# Antibody mutations at the interface with a MoaD/ThiS family protein

The target is a MoaD/ThiS family protein from Algoriphagus.

Target sequence: MPHTIHIKAFGMVAETIGSDSLEMENPGSSEALKQQLFKQFPGLKSMKFSLALDKKMIQSDTDISQGKEIALLPPFSGG

Starting antibody Fv, numbered sequentially along each chain: VH: EVQLQQSGPELVKPGASVKVSCKASGYNFTDHYMYWVKQNHGESLEWIAYIEPEDDDIFYNQKFQGKATVTLDKSSSTAFMHLNSLTSEDSAVYYCARWEFEDSFWGQGTLVTVSA VL: QAVVTQESALTTSPGETVTLTCRSSTGASLSGYEINWVQEKPDHLFSGLIGVLHVRFPGVPARFSGSLTGDKAVLTITGAQTEDEAIYFCALTYNGDIVFGGGTKLTVL

Co-folded model of the target and the binder:
């Protein structure tokens, strides 16, 4: 079974994705997930946003293989 | 322990200016967003400005552009909000607040009264 | 920009479950907003309660919870206590811009 992870998006990130919620195949790391997002939604490449894994902020490439949810949090100033 | 300590109440005349301070302690002042918020007489809240942590850029609510000016003194971990050309509509309680994903912290408020 | 409305006042009793609402004035969904709940106690004492993704902030009692259904954000107090008497604001953040609800004054008798 493919492992999926829930993506929750806010603000301008959600606008760029066209949804505040989606499911994606979980690639196991947060950097790999970002690259999947950039491939599927190229407009994200020019944006700064932070990731939260299961309601906890992450700062660098992180193992997300056991994660249930990634939140994409824009900075307060638009990019 | 995170604390935001604001300056004391101000009684000022119309047309004057006031400077409200917010001293942060218990955390690295430049690592977190800080908002300035106005509480109007009718209990309504409006954001005035925020300070972006990485580059200390200050963003203003369009409604308060020209009215409020925010500055920083990093050496004292203190933010300042200057309000100019005061009118009775500026009479309010003003707060600084650290606004984050995992927590928020509020100053005790500064009452500004503009009276002839 | 969303404009939201809250009940102006609610009354409850100790031990009861009470829900406070924060509703979009246009009926638009609030799900793209970062939503916070803030408590104001007497003497202008503000405290954060609930943040984005309905995270309960440290030190906030477990009786407080947040939820969202389309155009309505809800703060639930399960088993209200007399010390919960306060004014409660929702705050919707979108790209740094915050829209506050008008606040609900909760009385616990």
């Amino acid at each position: 079974m493919p492992h999926t992870i829930h993506i929750k998006a806010f603000g301008m990130v959600a606008e760029t994705i066209g949804s505040d919620s989606l499911e994606m195949e979980n690639p196991g790391s947060s950097e790999a997930l970002k690259q999947q997002l950039f491939k599927q939604f190229p407009g994200l490449k020019s944006m700064k946003f932070s990731l939260a894994l299961d309601k906890k902020m992450i700062q660098s490439d992180t193992d997300i293989s056991q994660g249930k949810e990634i939140a994409l949090l824009p900075p307060f100033s638009g990019g | 322990e995170v604390q935001l300590q604001q300056s004391g109440p101000e009684l000022v005349k119309p047309g004057a200016s006031v400077k409200v301070s917010c001293k942060a302690s218990g955390y690295n002042f430049t690592d977190h967003y800080m908002y300035w918020v106005k509480q109007n007489h009718g209990e309504s809240l409006e954001w005035i400005a925020y300070i972006e942590p990485e580059d200390d850029d200050i963003f203003y609510n369009q409604k308060f552009q020209g009215k409020a000016t925010v500055t920083l003194d990093k050496s004292s971990s203190t933010a300042f909000m200057h309000l100019n050309s005061l009118t009775s509509e500026d009479s309010a309680v003003y707060y600084c607040a650290r606004w984050e994903f995992e927590d928020s912290f509020w100053g005790q408020g500064t009452l500004v009264t503009v009276s002839a | 920009q969303a404009v939201v409305t809250q009940e102006s006042a609610l009354t409850t009793s100790p031990g009861e479950t009470v829900t406070l609402t924060c509703r979009s004035s246009t009926g638009a969904s609030l799900s793209g907003y970062e939503i916070n709940w803030v408590q104001e106690k007497p003497d202008h004492l503000f405290s954060g309660l609930i943040g984005v993704l309905h995270v309960r902030f440290p030190g906030v009692p477990a009786r407080f919870s947040g939820s969202l259904t389309g155009d309505k954000a809800v703060l639930t107090i399960t088993g209200a206590q007399t010390e919960d008497e306060a004014i409660y604001f929702c705050a919707l953040t979108y790209n740094g811009d915050i829209v506050f609800g008008g606040g609900t004054k909760l009385t616990v008798l």

Every structure and every effect on binding described here was predicted by computation, not measured.

## Light-chain CDR3 and neighbouring loops

The first mutant combined light-chain G96L and I98T. G96 had only grazed target F76, and I98 had no steady target contact. The modelled interface improved, and this mutant became the template. L96 rested against F76, T98 brushed target G79, and the pose shifted, with heavy-chain E52 gaining a salt bridge to target K48. Leucine plausibly supplied a nonpolar surface for the ring that glycine could not, although neither mutation was tested alone.

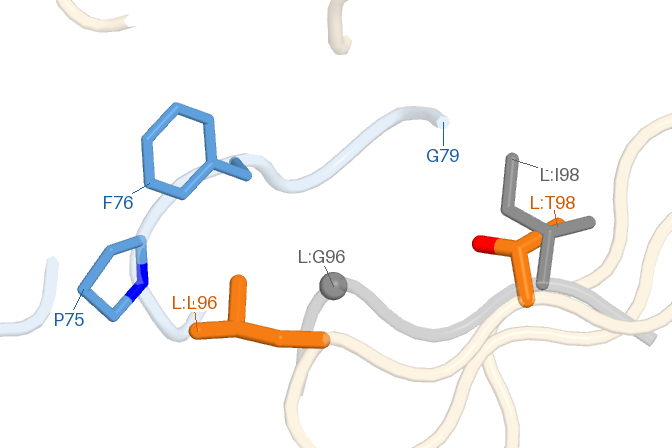
Light-chain G96L and I98T near target P75, F76 and G79, with old side chains gray, new ones orange and target residues blue. Only one of the repeated predictions is pictured each time, with dashes for its possible hydrogen bonds; the text goes by what most predictions agree on, which may be fewer bonds.

Light-chain N95K replaced an asparagine that lay against target G11 and M12 and hydrogen-bonded to the M12 backbone. The modelled interface deteriorated. Lysine still touched M12 and formed a salt bridge with target E15, but lost the G11 contact and the hydrogen bond. An exposed charge pair apparently could not replace the short amide's close fit.

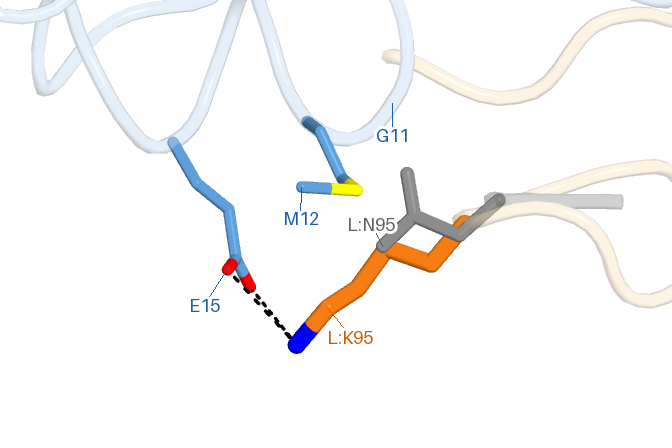
Light-chain N95K with target G11, M12 and E15.

Heavy-chain Y33L was paired with light-chain L53M. Y33 had rested on target F76, while L53 touched target F10, K55 and A71. The modelled interface deteriorated sharply. L33 still met F76, and M53 reached target K8 and E69, keeping only a backbone hydrogen bond to K55. Losing either the aromatic ring or leucine's branched shape could have been responsible.

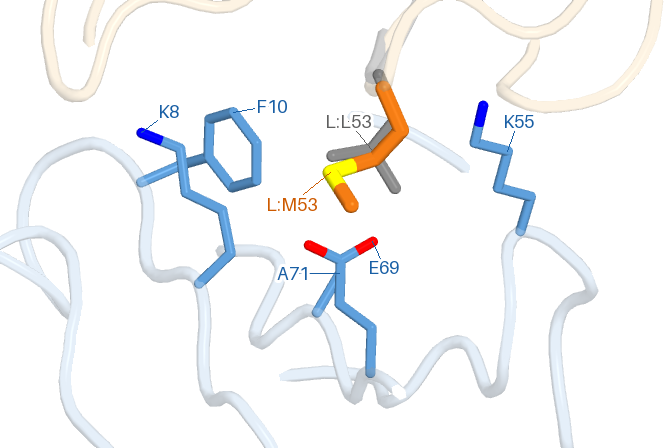
Light-chain L53M among target K8, F10, K55, E69 and A71.

Light-chain N95G removed the side chain that met target G11 and M12. Again the modelled interface deteriorated. Glycine made no steady contact, which, together with the lysine result, suggested that asparagine's fit against this stretch of backbone mattered.

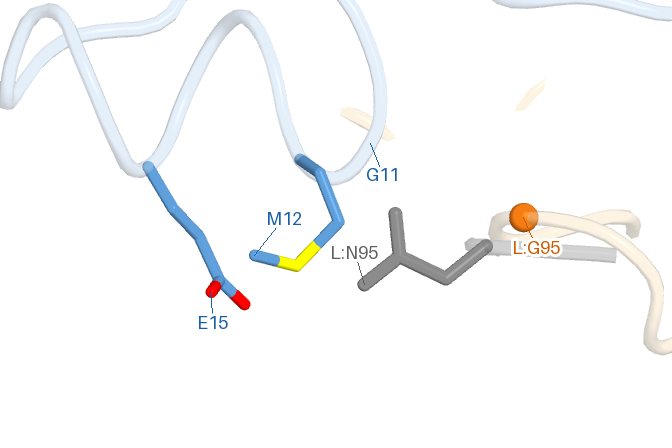
Light-chain N95G beside target G11, M12 and E15.

## Heavy-chain loops around the target's C-terminal region

Heavy-chain Y50S and E100L altered a tyrosine lying against target F76 and a glutamate skimming target S77 and G78. The modelled interface deteriorated greatly. S50 had no steady contact, while L100 settled against target G79, which heavy-chain Y35 no longer touched. Taking an aromatic wall away from F76 was a plausible cause, though E100L may have contributed.

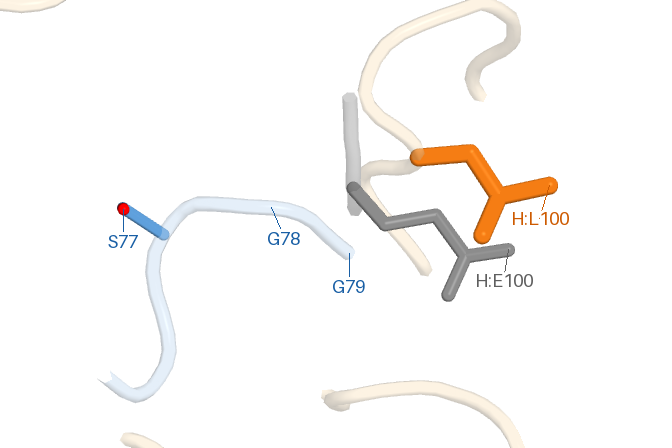
Heavy-chain E100L near target S77, G78 and G79.

Heavy-chain F101W enlarged a residue that touched target A52, K55, M57 and L73 and shared a backbone hydrogen bond with S77. A large deterioration of the modelled interface followed. Tryptophan kept K55, M57 and L73 but lost A52 and the hydrogen bond, and heavy-chain E102 stopped resting on M57. The double ring was probably too bulky for this patch.

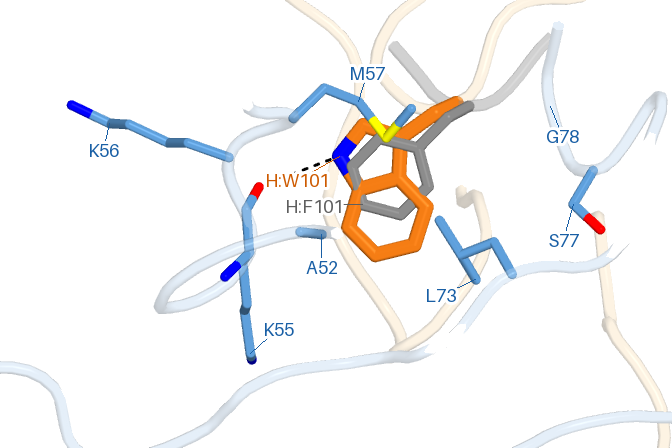
Heavy-chain F101W with target A52, K55, M57, L73 and S77.

Heavy-chain F59L changed another ring in contact with target F76. The modelled interface was essentially unchanged, and the template stayed. Leucine made no steady contact, and light-chain E34 lost a hydrogen bond to the target G78 backbone. F59 therefore seemed a dispensable partner for F76.

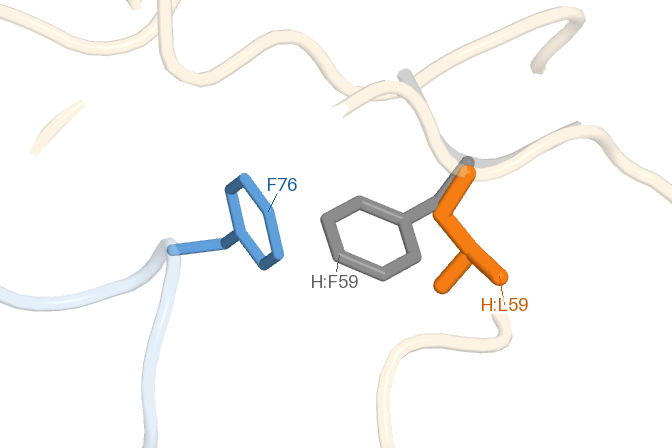
Heavy-chain F59L beside target F76.

## The target's E15, F76 and F10 surfaces

Light-chain Y94K replaced a tyrosine that lay across target G11 and E15 and hydrogen-bonded to E15. The modelled interface deteriorated severely. Lysine retained G11 and formed a salt bridge with E15, but no longer lay against it. As at position 95, opposite charge was not enough; the broad, rigid ring probably covered this surface better.

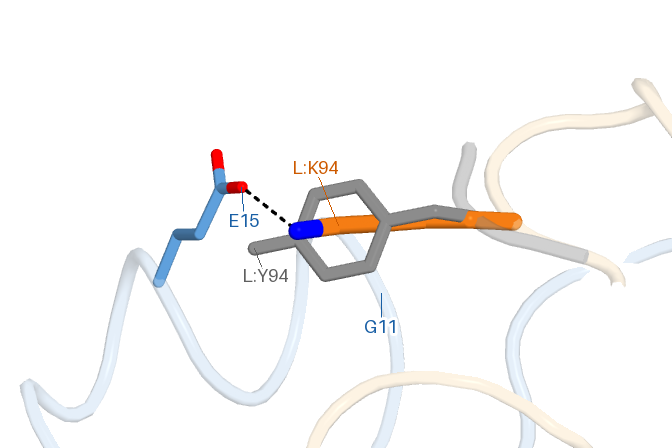
Light-chain Y94K with target G11 and E15.

Heavy-chain I51Y came with light-chain L96V. I51 had been in marginal contact with target F76, and L96 had rested against it. The modelled interface deteriorated. Y51 found no steady contact and V96 still met F76, but heavy-chain E52 and F59 lost their contacts with that ring. Bulk at 51 or the shorter side chain at 96 may have disturbed its surroundings.

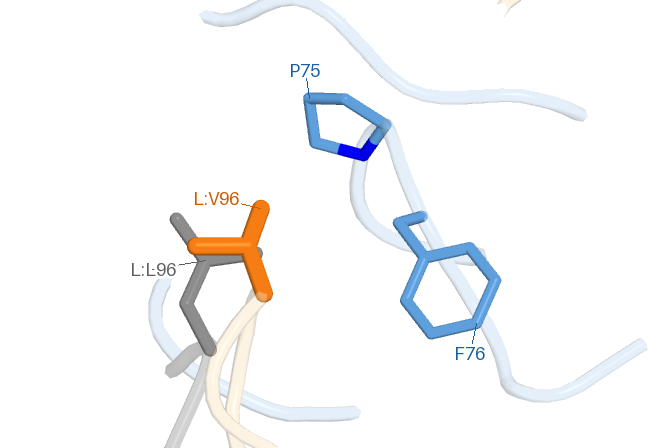
Light-chain L96V near target P75 and F76.

Two light-chain mutations, Y33K and L53V, were made together. Y33 had grazed target F10, and L53 had touched F10, K55 and A71. The modelled interface deteriorated drastically. No reliable binding pose emerged, so contacts could not explain the result. Both mutations reduced nonpolar surface near F10, a possible cause.

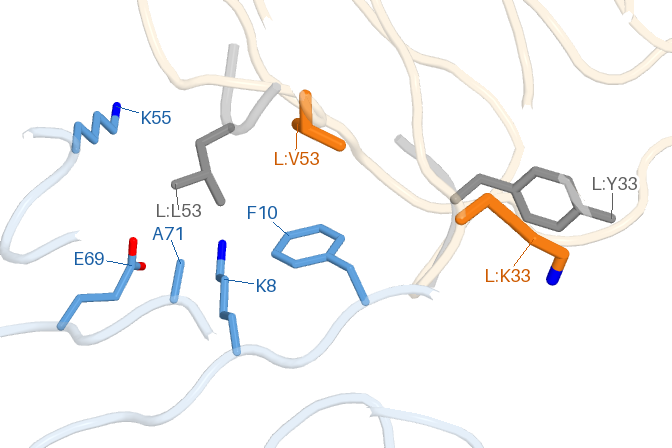
Light-chain L53V and Y33K with target K8, F10, K55, E69 and A71.

## Heavy-chain CDR3 and the target's K55 loop

Heavy-chain F101L shrank the side chain touching target A52, K55, M57 and L73. The modelled interface improved, making this the new template. Leucine lay along target K55, K56 and M57, and neighbouring heavy-chain E102 gained a salt bridge to K56. Leucine, like tryptophan, lost the A52 contact and the S77 hydrogen bond, so those losses alone did not decide the outcome. A smaller side chain probably let the loop settle against K56.

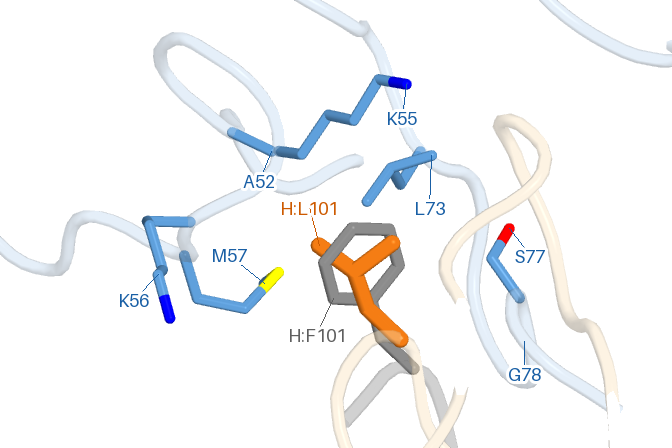
Heavy-chain F101L with target A52, K55, K56, M57 and L73.

Heavy-chain W99R was combined with light-chain N95S. W99 had rested against target G79, and N95 against G11 and M12. This time the modelled interface deteriorated. R99 hydrogen-bonded to the target F76 backbone and S95 kept the hydrogen bond to M12, but both gave up their packing, and heavy-chain Y35 stopped resting on F76. Hydrogen bonds seemed a poor substitute for close fit, though the mutations' effects could not be separated.

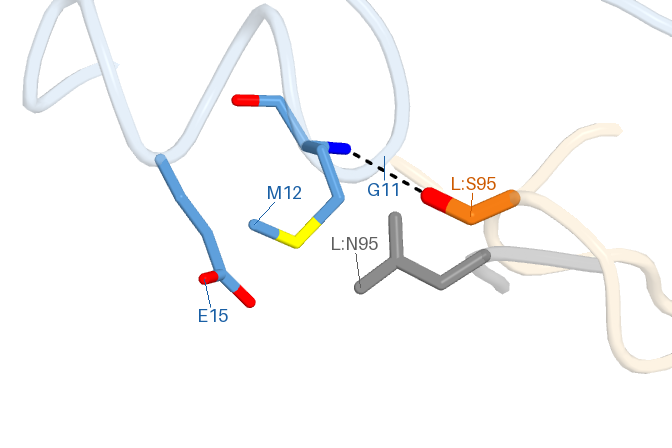
Light-chain N95S beside target G11, M12 and E15.

Heavy-chain E100Q accompanied the reversion L101F. E100 had skimmed target S77 and G78, while L101 lay along K55, K56 and M57. The modelled interface deteriorated. Q100 remained peripheral, and phenylalanine recovered its former contacts, but heavy-chain E102 lost its salt bridge to K56. This fitted the earlier advantage of leucine, without excluding an effect of E100Q.

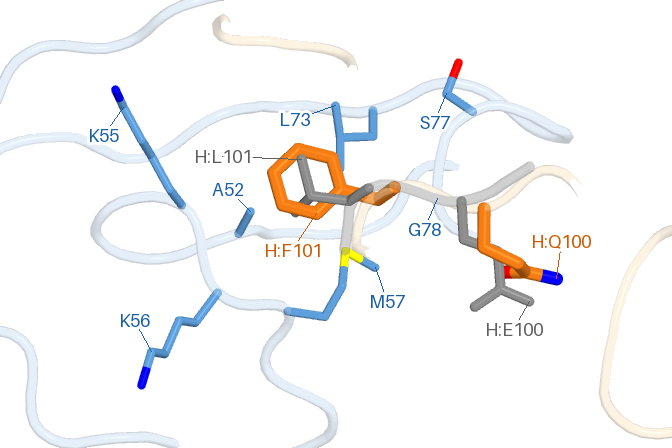
Heavy-chain L101F and E100Q with target A52, K55, K56, M57, L73 and S77.

## Light-chain CDR1 and heavy-chain CDR2

Heavy-chain I51W and light-chain S31A changed an isoleucine at the fringe of target F76 and a serine hydrogen-bonded to target D20. The modelled interface deteriorated markedly. W51 made no steady contact, and A31 touched D20 without a hydroxyl to bond to it. Heavy-chain Y33 also lost F76, and the salt bridge to target K56 disappeared. Either mutation could have contributed.

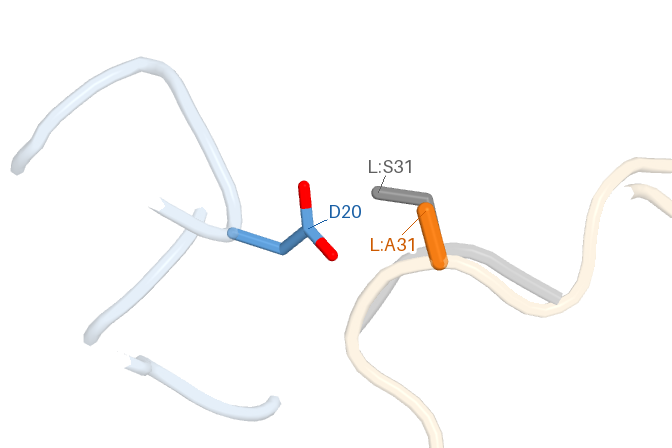
Light-chain S31A next to target D20.

Light-chain G32S added a side chain where glycine had hydrogen-bonded through its backbone to target G11 and D20. The modelled interface improved, and the mutant was carried forward as the template. Serine kept the G11 bond and lay against D20 instead of bonding to it, while light-chain S31 gained a backbone hydrogen bond to target K8. The small side chain may have filled a gap and steadied the loop.

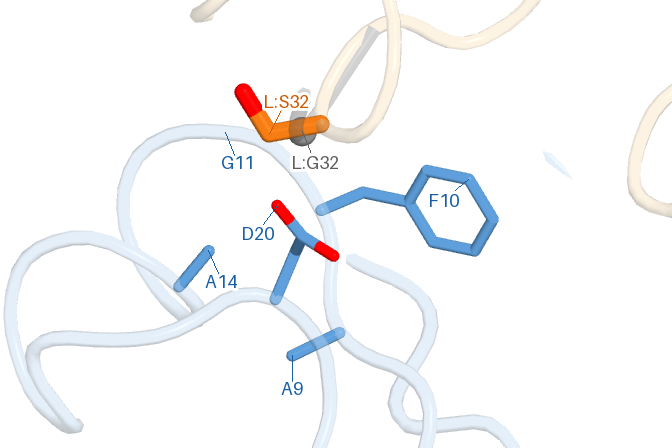
Light-chain G32S with target A9, F10, G11, A14 and D20.

Heavy-chain I51W was then tried alone, again replacing the isoleucine that grazed target F76. The modelled interface deteriorated. Tryptophan made no steady contact, and F76 exchanged heavy-chain Y33, E52 and F59 for heavy-chain W47 and light-chain T93 and T98. Bulk here apparently displaced the ring indirectly. The larger loss with S31A hinted that serine 31 mattered too, although the templates differed.

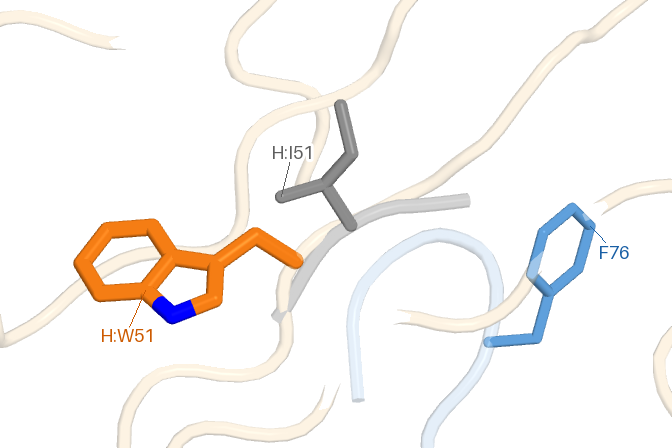
Heavy-chain I51W near target F76.

Light-chain S31T added a methyl group to the serine that hydrogen-bonded to target D20 and, through its backbone, to K8. The modelled interface held about level, so serine stayed. Threonine preserved both bonds, suggesting that either small hydroxyl side chain would serve.

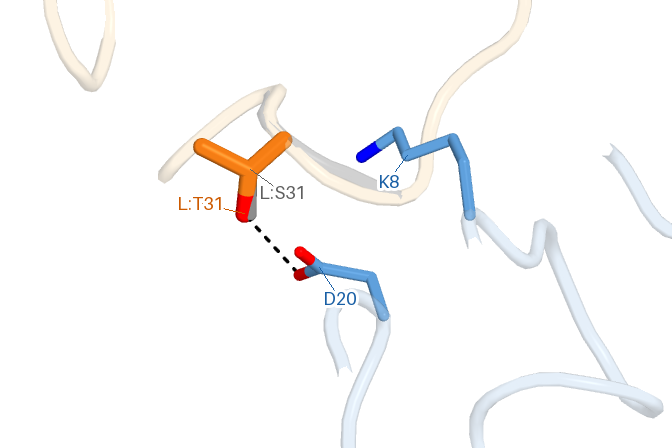
Light-chain S31T with target K8 and D20.

## The interface as a whole

The best design carried heavy-chain F101L and light-chain G32S, G96L and I98T. Its modelled interface was greatly improved over the start, and its pose was predicted with confidence.

Final sequence: VH: EVQLQQSGPELVKPGASVKVSCKASGYNFTDHYMYWVKQNHGESLEWIAYIEPEDDDIFYNQKFQGKATVTLDKSSSTAFMHLNSLTSEDSAVYYCARWELEDSFWGQGTLVTVSA VL: QAVVTQESALTTSPGETVTLTCRSSTGASLSSYEINWVQEKPDHLFSGLIGVLHVRFPGVPARFSGSLTGDKAVLTITGAQTEDEAIYFCALTYNLDTVFGGGTKLTVL

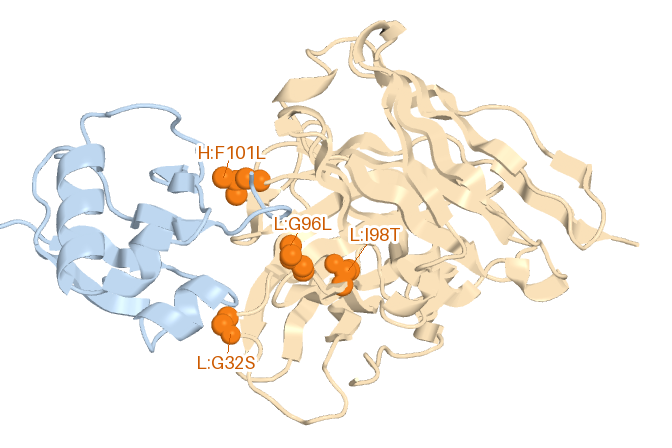
The final complex, with the target pale blue, the antibody pale orange and side chains that differ from the start as orange spheres.

The predictions favor surrounding target F76 with heavy-chain tyrosines 33, 35 and 50 and light-chain L96, although their individual contributions were not isolated. Heavy-chain F59 appears replaceable by leucine. Along target K55 to M57, they favor leucine over an aromatic ring at heavy-chain 101, with E102 pairing with K56.

On the light chain, the predictions favor tyrosine at 94 and asparagine at 95 against target G11, M12 and E15, small hydroxyl side chains at 31 and 32 near D20, and, less certainly, leucine at 53 against F10. They argue against bulky aromatics at heavy-chain 51 or 101, stripping the side chain from light-chain 95, and trading a close-fitting residue for lysine merely to pair with E15.